# Designing a minibinder for a halobacterial SprT-like protein

The target is an SprT-like domain-containing protein from Halobacteria: MNEVEWYAVTPPCSHDELLAAVRVYARDLVAHHDLSVNVSDLEWSVSTRAKRRAGLLRYRDDTPLEVRLAWRLFQNQGWHAVASTVRHELAHAHLVTEHADPTHGHRFQRLSDRLDTTTHCERFTDPDWWVVCADCENRLPRYRESRLVRNPGQYACGRCGGPLTVHAPE

The starting binder has 72 residues: MTLIEKLLKENGLDPEDYDEDDLEIADAFLEAESGKYKDKNSIKYAYPDGYSSLKDYLDDLFPELSQFKPIK

Co-folded model of the target and the binder:
Amino acid sequence: MNEVEWYAVTPPCSHDELLAAVRVYARDLVAHHDLSVNVSDLEWSVSTRAKRRAGLLRYRDDTPLEVRLAWRLFQNQGWHAVASTVRHELAHAHLVTEHADPTHGHRFQRLSDRLDTTTHCERFTDPDWWVVCADCENRLPRYRESRLVRNPGQYACGRCGGPLTVHAPE
Amino acid sequence: MTLIEKLLKENGLDPEDYDEDDLEIADAFLEAESGKYKDKNSIKYAYPDGYSSLKDYLDDLFPELSQFKPIK
């Protein structure tokens, strides 16, 4: 198969252009690594809402149905990040098919090493807010204007019970 | 009402404050742990990137259940 950059698309492109590149890459990966995955039987889609999840695999009766990829991952980290997520989801698809195993256990760890992917997911979306405990170092990024963000006084730090403040990043 | 929606409401939280896909995955995890996930025809999810358990997923995507709790 070709090197990963041969399949690349770059922003700006359409969702369909990204997914076309993804399907070509996935087909070649499956053939090269002899994975038990039928790429043409999978639905391939993007999520414009996903801010923390790079991808997901949906399945039924040990049969992969859909790979959904985060559009923001592509926009912010480019093709190489999406390509790594594609390898991750194909590892899941193979192991669901062969072993009914959707986990990140030992089978996944061995296959992910072979496919040069990981279980780690770095932040790929800049948070719109930070919620911070005033009394300890506990802080969490938030990506939606939830009740927690709007009314932090109705909440307390789960670590120490301290009060919360909300900050927009500069 | 889904299991994740029930859990959120029991803790004084509104499911509409959360992303639909995050809710679907959390519900699937809860169904698996409750034993409801016994039907081979149900929709299931592989573990998302960066998460090894339901606890890991809830701590990151639903922190109001543990890390930043409502005052009651």

The site on the target includes an arginine-rich loop (Arg49, Arg52, Arg53), a strand from Gly55 to Arg60, and a histidine cluster (His88, His92, His104). It extends to a hydrophobic patch (Val131, Leu140, Leu148, Leu164) beside a second strand around Ala156.

All structures and binding effects here are computed, and none has been checked by experiment. Each trial mutates the baseline, the best binder so far, and is compared with it.

## Trial 1

Problem: What happens when the binder's short strand changes phenylalanine 68 to leucine and lysine 69 to tyrosine?

Solution: Predicted binding is about unchanged, and the baseline stays. Leu68 still meets target Leu140, Leu148 and Leu164, trading Val131 and Arg139 for Tyr155. Tyr69 keeps the backbone hydrogen bond to target Ala156. The patch seems to accept a smaller hydrophobic residue in this pairing.

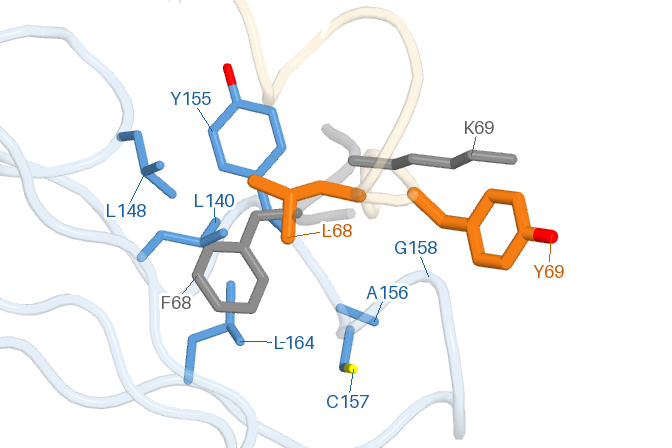
Phenylalanine 68 to leucine and lysine 69 to tyrosine near target Leu140, Leu148 and Ala156, with old side chains gray, new ones orange and target residues blue. These views use one predicted model apiece and draw its polar contacts as dashes; the description keeps to bonds found in a majority of the models.

## Trial 2

Problem: How does the binder fare with tyrosine 57 to phenylalanine, in a helix, plus phenylalanine 68 to tyrosine?

Solution: The pair gives a predicted gain and becomes the baseline. Phe57 only grazes target Arg53, where tyrosine packed, while Tyr68 keeps an aromatic ring on the hydrophobic patch. Binder Leu61 now reaches target Arg52, and binder Glu64 hydrogen-bonds to target Ser146. These neighboring adjustments may help, but neither mutation can be credited alone.

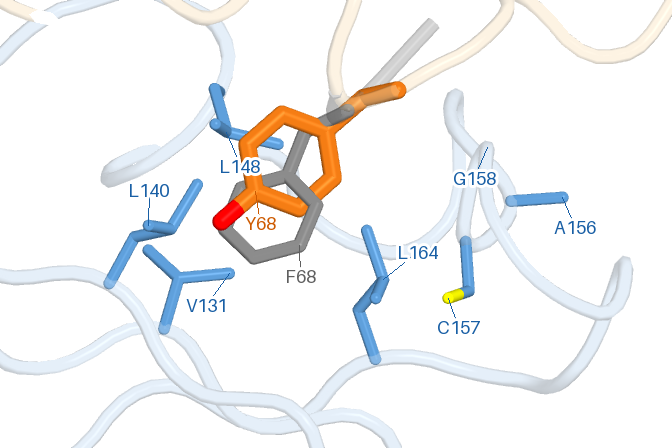
Phenylalanine 68 to tyrosine among target Val131, Leu140, Leu148 and Leu164.

## Trial 3

Problem: What does reversing a loop charge, lysine 40 to glutamate, do?

Solution: A gain is predicted, and Glu40 joins the baseline. The lysine's packing and backbone bond with target Asp61 give way to a glancing contact, while binder Ser52 gains a hydrogen bond to target His104. Negative charge may suit this arginine-rich surface, although Glu40 forms no salt bridge.

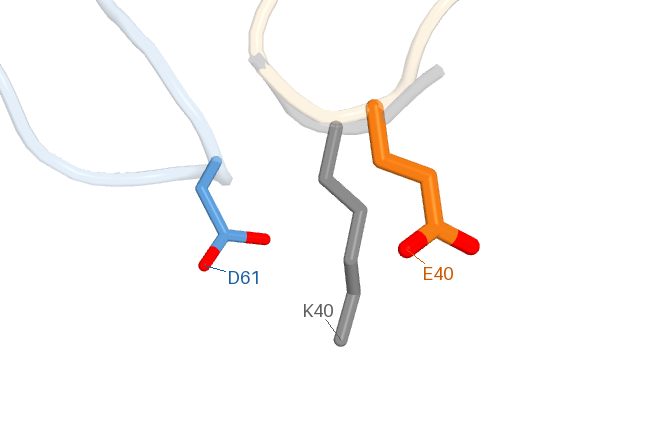
Lysine 40 to glutamate beside target Asp61.

## Trial 4

Problem: In the loop along the target's strand, what follows from isoleucine 43 to methionine and lysine 44 to glutamine?

Solution: The result is a predicted loss, so both are dropped. Position 43 shifts from target Arg60 to Arg58 and Leu65, while Gln44 keeps the backbone bond to target Tyr59. Binder Tyr45 and Ser52 lose hydrogen bonds to target Arg58 and His104, suggesting a disturbed loop.

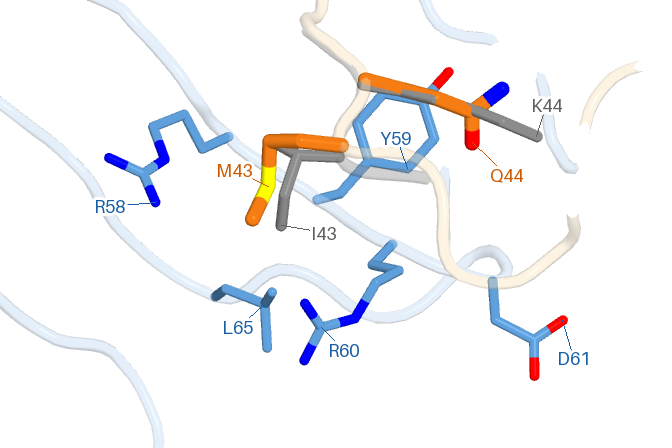
Isoleucine 43 to methionine and lysine 44 to glutamine near target Arg58, Tyr59, Arg60 and Leu65.

## Trial 5

Problem: What comes of serine 52 to glutamate, in a loop, with glutamine 67 to glutamate, in a helix?

Solution: The baseline holds, as this pair brings a predicted loss. Glu52 retains the hydrogen bond to target His104. Glu67 keeps its contacts with target Leu140 and Gly158 and adds a salt bridge to Arg159. These favorable-looking contacts do not explain the outcome.

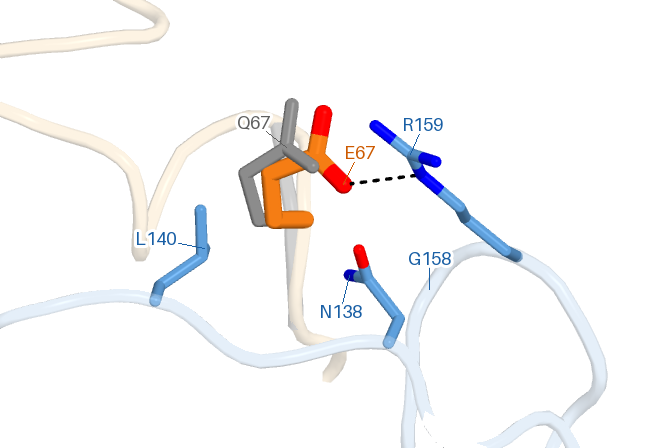
Glutamine 67 to glutamate near target Leu140, Gly158 and Arg159.

## Trial 6

Problem: What about isoleucine 43 to histidine with lysine 44 to leucine?

Solution: A large predicted loss rules the pair out. His43 still packs against target Arg60 and adds a hydrogen bond to Arg58, and Leu44 remains paired with target Tyr59. Binder Tyr45 and Ser52 again lose their hydrogen bonds, but that does not explain the steeper drop.

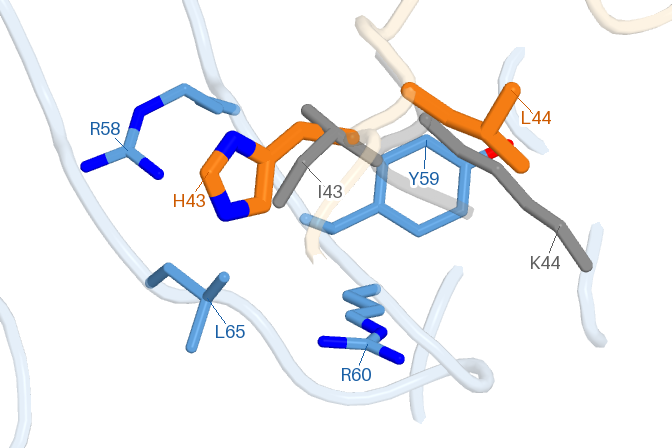
Isoleucine 43 to histidine and lysine 44 to leucine near target Arg58, Tyr59 and Arg60.

## Trial 7

Problem: How do isoleucine 43 to tyrosine and lysine 44 to asparagine compare?

Solution: Predicted binding holds roughly level, and the baseline is kept. Tyr43 spreads from target Arg60 onto Arg58 and Leu65, while Asn44 preserves the Tyr59 contacts. Binder Tyr45 loses its hydrogen bond here too, so that bond appears dispensable. Binder Ser52 keeps its own.

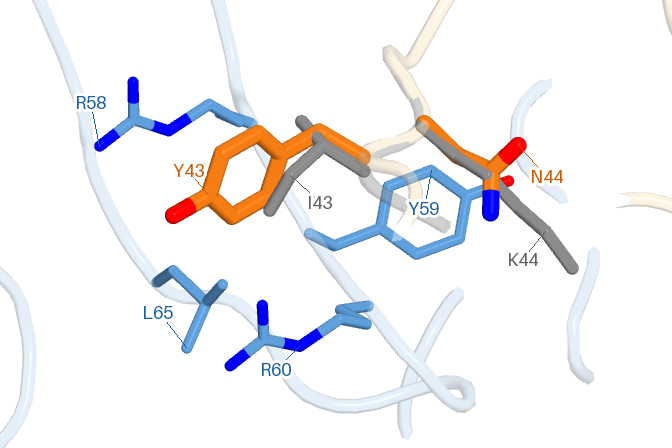
Isoleucine 43 to tyrosine and lysine 44 to asparagine near target Arg58, Tyr59, Arg60 and Leu65.

## Trial 8

Problem: What is the effect of glutamate 64 to tyrosine, in the binder's last helix?

Solution: The predicted loss is large, and Glu64 stays. Glutamate makes a salt bridge to target Arg142, hydrogen-bonds to Ser146 and packs against Leu148. Tyrosine exchanges all this for contact with Leu140. A bulky neutral ring probably cannot replace that charge pairing.

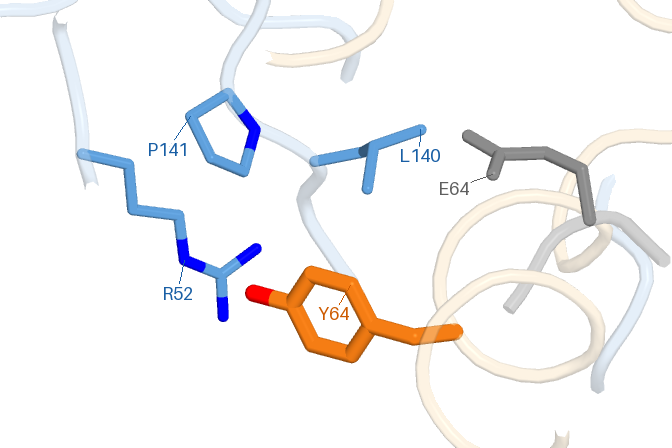
Glutamate 64 to tyrosine near target Arg52, Leu140 and Pro141, with the old binder superimposed on the new pose.

## Trial 9

Problem: What happens with tyrosine 47 to alanine, in a loop, and glutamine 67 to methionine?

Solution: Together they produce a predicted loss and are discarded. Ala47 keeps the backbone bonds to target His92, Pro102 and His104 but no longer packs against Thr103. Met67 reproduces glutamine's contacts. The missing ring may matter, though position 67 could also contribute.

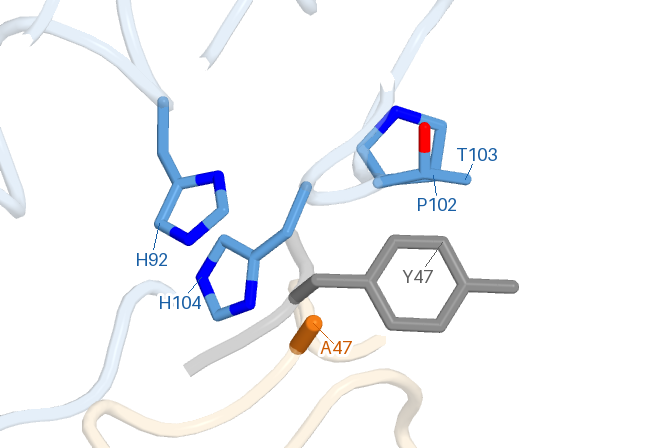
Tyrosine 47 to alanine beside target His92, Pro102, Thr103 and His104.

## Trial 10

Problem: What does proline 48 to asparagine do in the same loop?

Solution: It is rejected with a large predicted loss. Proline rests against target Arg53, but the mutant cannot be placed reliably, leaving its contacts uncertain. Proline's rigid ring may hold the loop in shape for the histidine cluster.

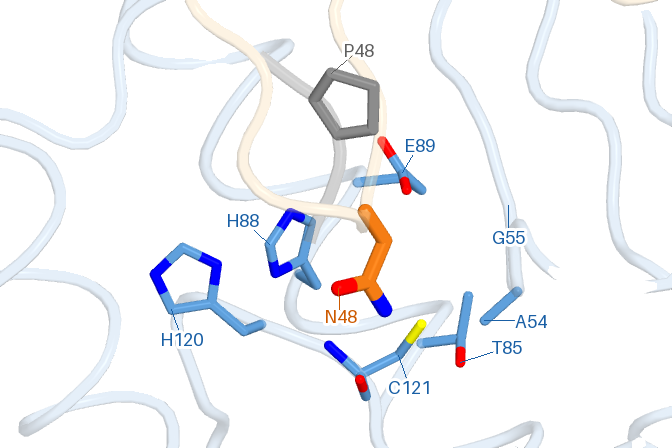
Proline 48 to asparagine near target Ala54, Gly55, His88 and Glu89.

## Trial 11

Problem: How does the binder respond to aspartate 17 to phenylalanine, in a loop, and proline 63 to glutamine, in a helix?

Solution: Here the models predict a large loss, so neither is kept. Phe17 meets target Leu148, giving up aspartate's contact with Ser146 and hydrogen bond to the Arg147 backbone. Gln63 finds no stable partner, whereas proline packs against target Arg142. Either change could be responsible.

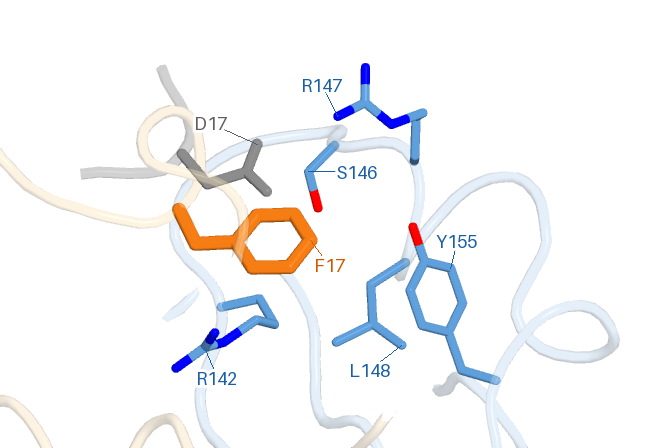
Aspartate 17 to phenylalanine near target Ser146, Arg147 and Leu148, with the old binder superimposed on the new pose.

## Trial 12

Problem: Near the binder's C-terminus, what follows from isoleucine 71 to proline?

Solution: Ile71 stays, because proline causes a large predicted loss. Packing against target Gln154 and Tyr155 survives, but the Ala156 contact and the backbone bond to Gln154 disappear. Proline has no amide hydrogen to donate, which plausibly frays the strand pairing.

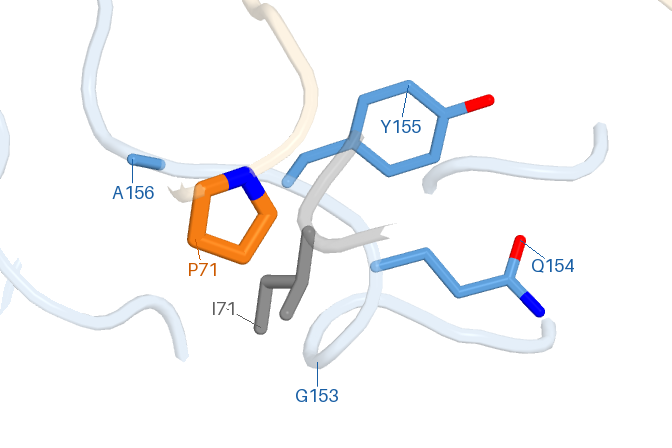
Isoleucine 71 to proline beside target Gln154, Tyr155 and Ala156.

## Trial 13

Problem: What results from two loop mutations, aspartate 19 to tyrosine and lysine 44 to leucine?

Solution: The predicted loss is large, leaving the baseline in place. Tyr19 hydrogen-bonds to target Lys51 but forfeits salt bridges to Arg53 and Arg144. Leu44 keeps the Tyr59 contacts. The lost charge is a plausible cause, yet Leu44 also accompanies the large loss in trial 6.

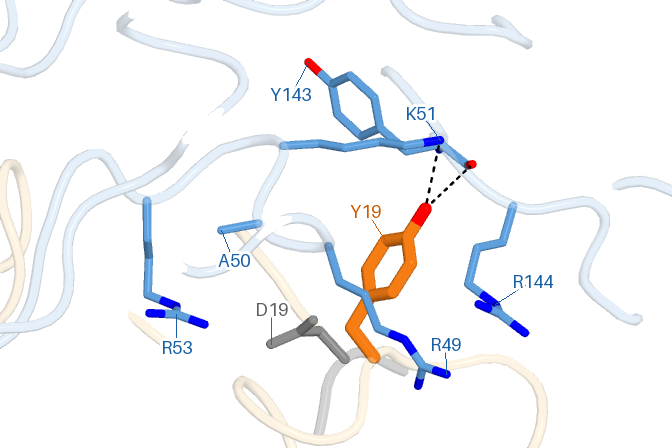
Aspartate 19 to tyrosine near target Lys51, Arg53 and Arg144.

## Trial 14

Problem: What do aspartate 21 to glutamate, in a helix, and aspartate 49 to proline, in a loop, do together?

Solution: They yield a predicted gain and enter the baseline. Glu21 keeps the salt bridge to target Arg53 and trades Leu56 and Arg68 for Ser47 and Arg49. Binder Pro49 stays against target His88 and Cys121, adding Gly55 while losing Thr119 and His120. Proline may stiffen the loop and removes a negative charge near target Glu89, but its share is unknown.

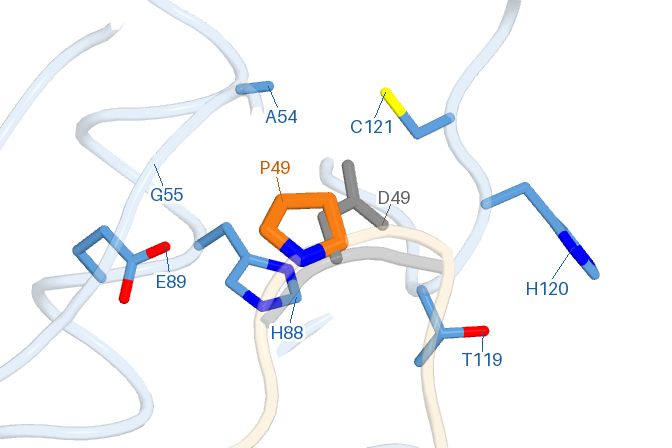
Aspartate 49 to proline near target Gly55, His88, Glu89 and Cys121.

## Trial 15

Problem: What happens with glutamate 21 to isoleucine and, in the loop along the target's strand, alanine 46 to asparagine?

Solution: A large loss is predicted, and the baseline stands. Ile21 packs against target Leu56 and Arg68 but cannot form the Arg53 salt bridge. Position 46 leaves target Leu57, His92 and Pro102 and pairs with Tyr59 instead. Asparagine may be too large for alanine's niche, though the lost charge could matter too.

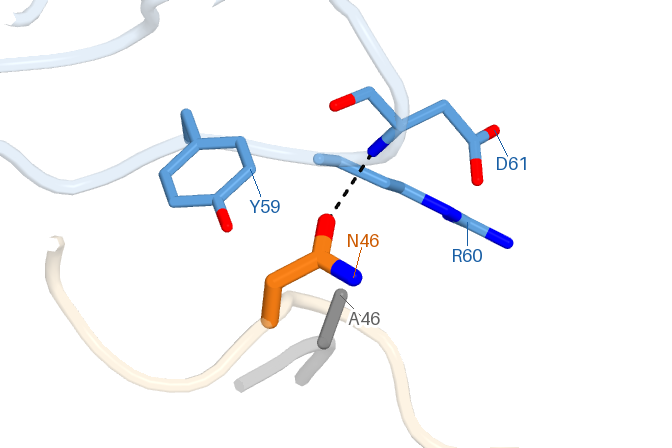
Alanine 46 to asparagine near target Tyr59, Arg60 and Asp61, with the old binder superimposed on the new pose.

## What this target wants

The best design comes from trial 14 and carries Glu21, Glu40, Pro49, Phe57 and Tyr68. It shows a large predicted gain over the start, with a confidently modeled interface.

Its sequence is: MTLIEKLLKENGLDPEDYDEEDLEIADAFLEAESGKYKDENSIKYAYPPGYSSLKDFLDDLFPELSQYKPIK

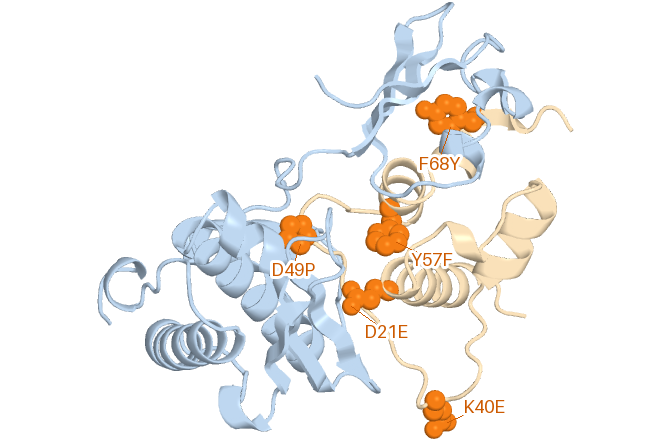
The whole final complex, with the target pale blue, the binder pale orange and side chains that differ from the start shown as orange spheres.

The predictions favor acidic residues at binder positions 17, 19, 21 and 64, facing the target's arginines. They favor a loop that bonds through its backbone to the target's strand and histidines, with small Ala46, aromatic Tyr47 and rigid prolines at 48 and 49. Binder position 68 suits a hydrophobic or aromatic side chain, while 69 and 71 need backbones able to pair with target Ala156 and Gln154.

The clearest changes to avoid, each a large predicted loss on its own, are tyrosine at 64, asparagine at 48 and proline at 71. Paired mutations also argue against leucine at 44 and against replacing those acidic residues with hydrophobic or aromatic ones. An added salt bridge alone does not guarantee a predicted gain.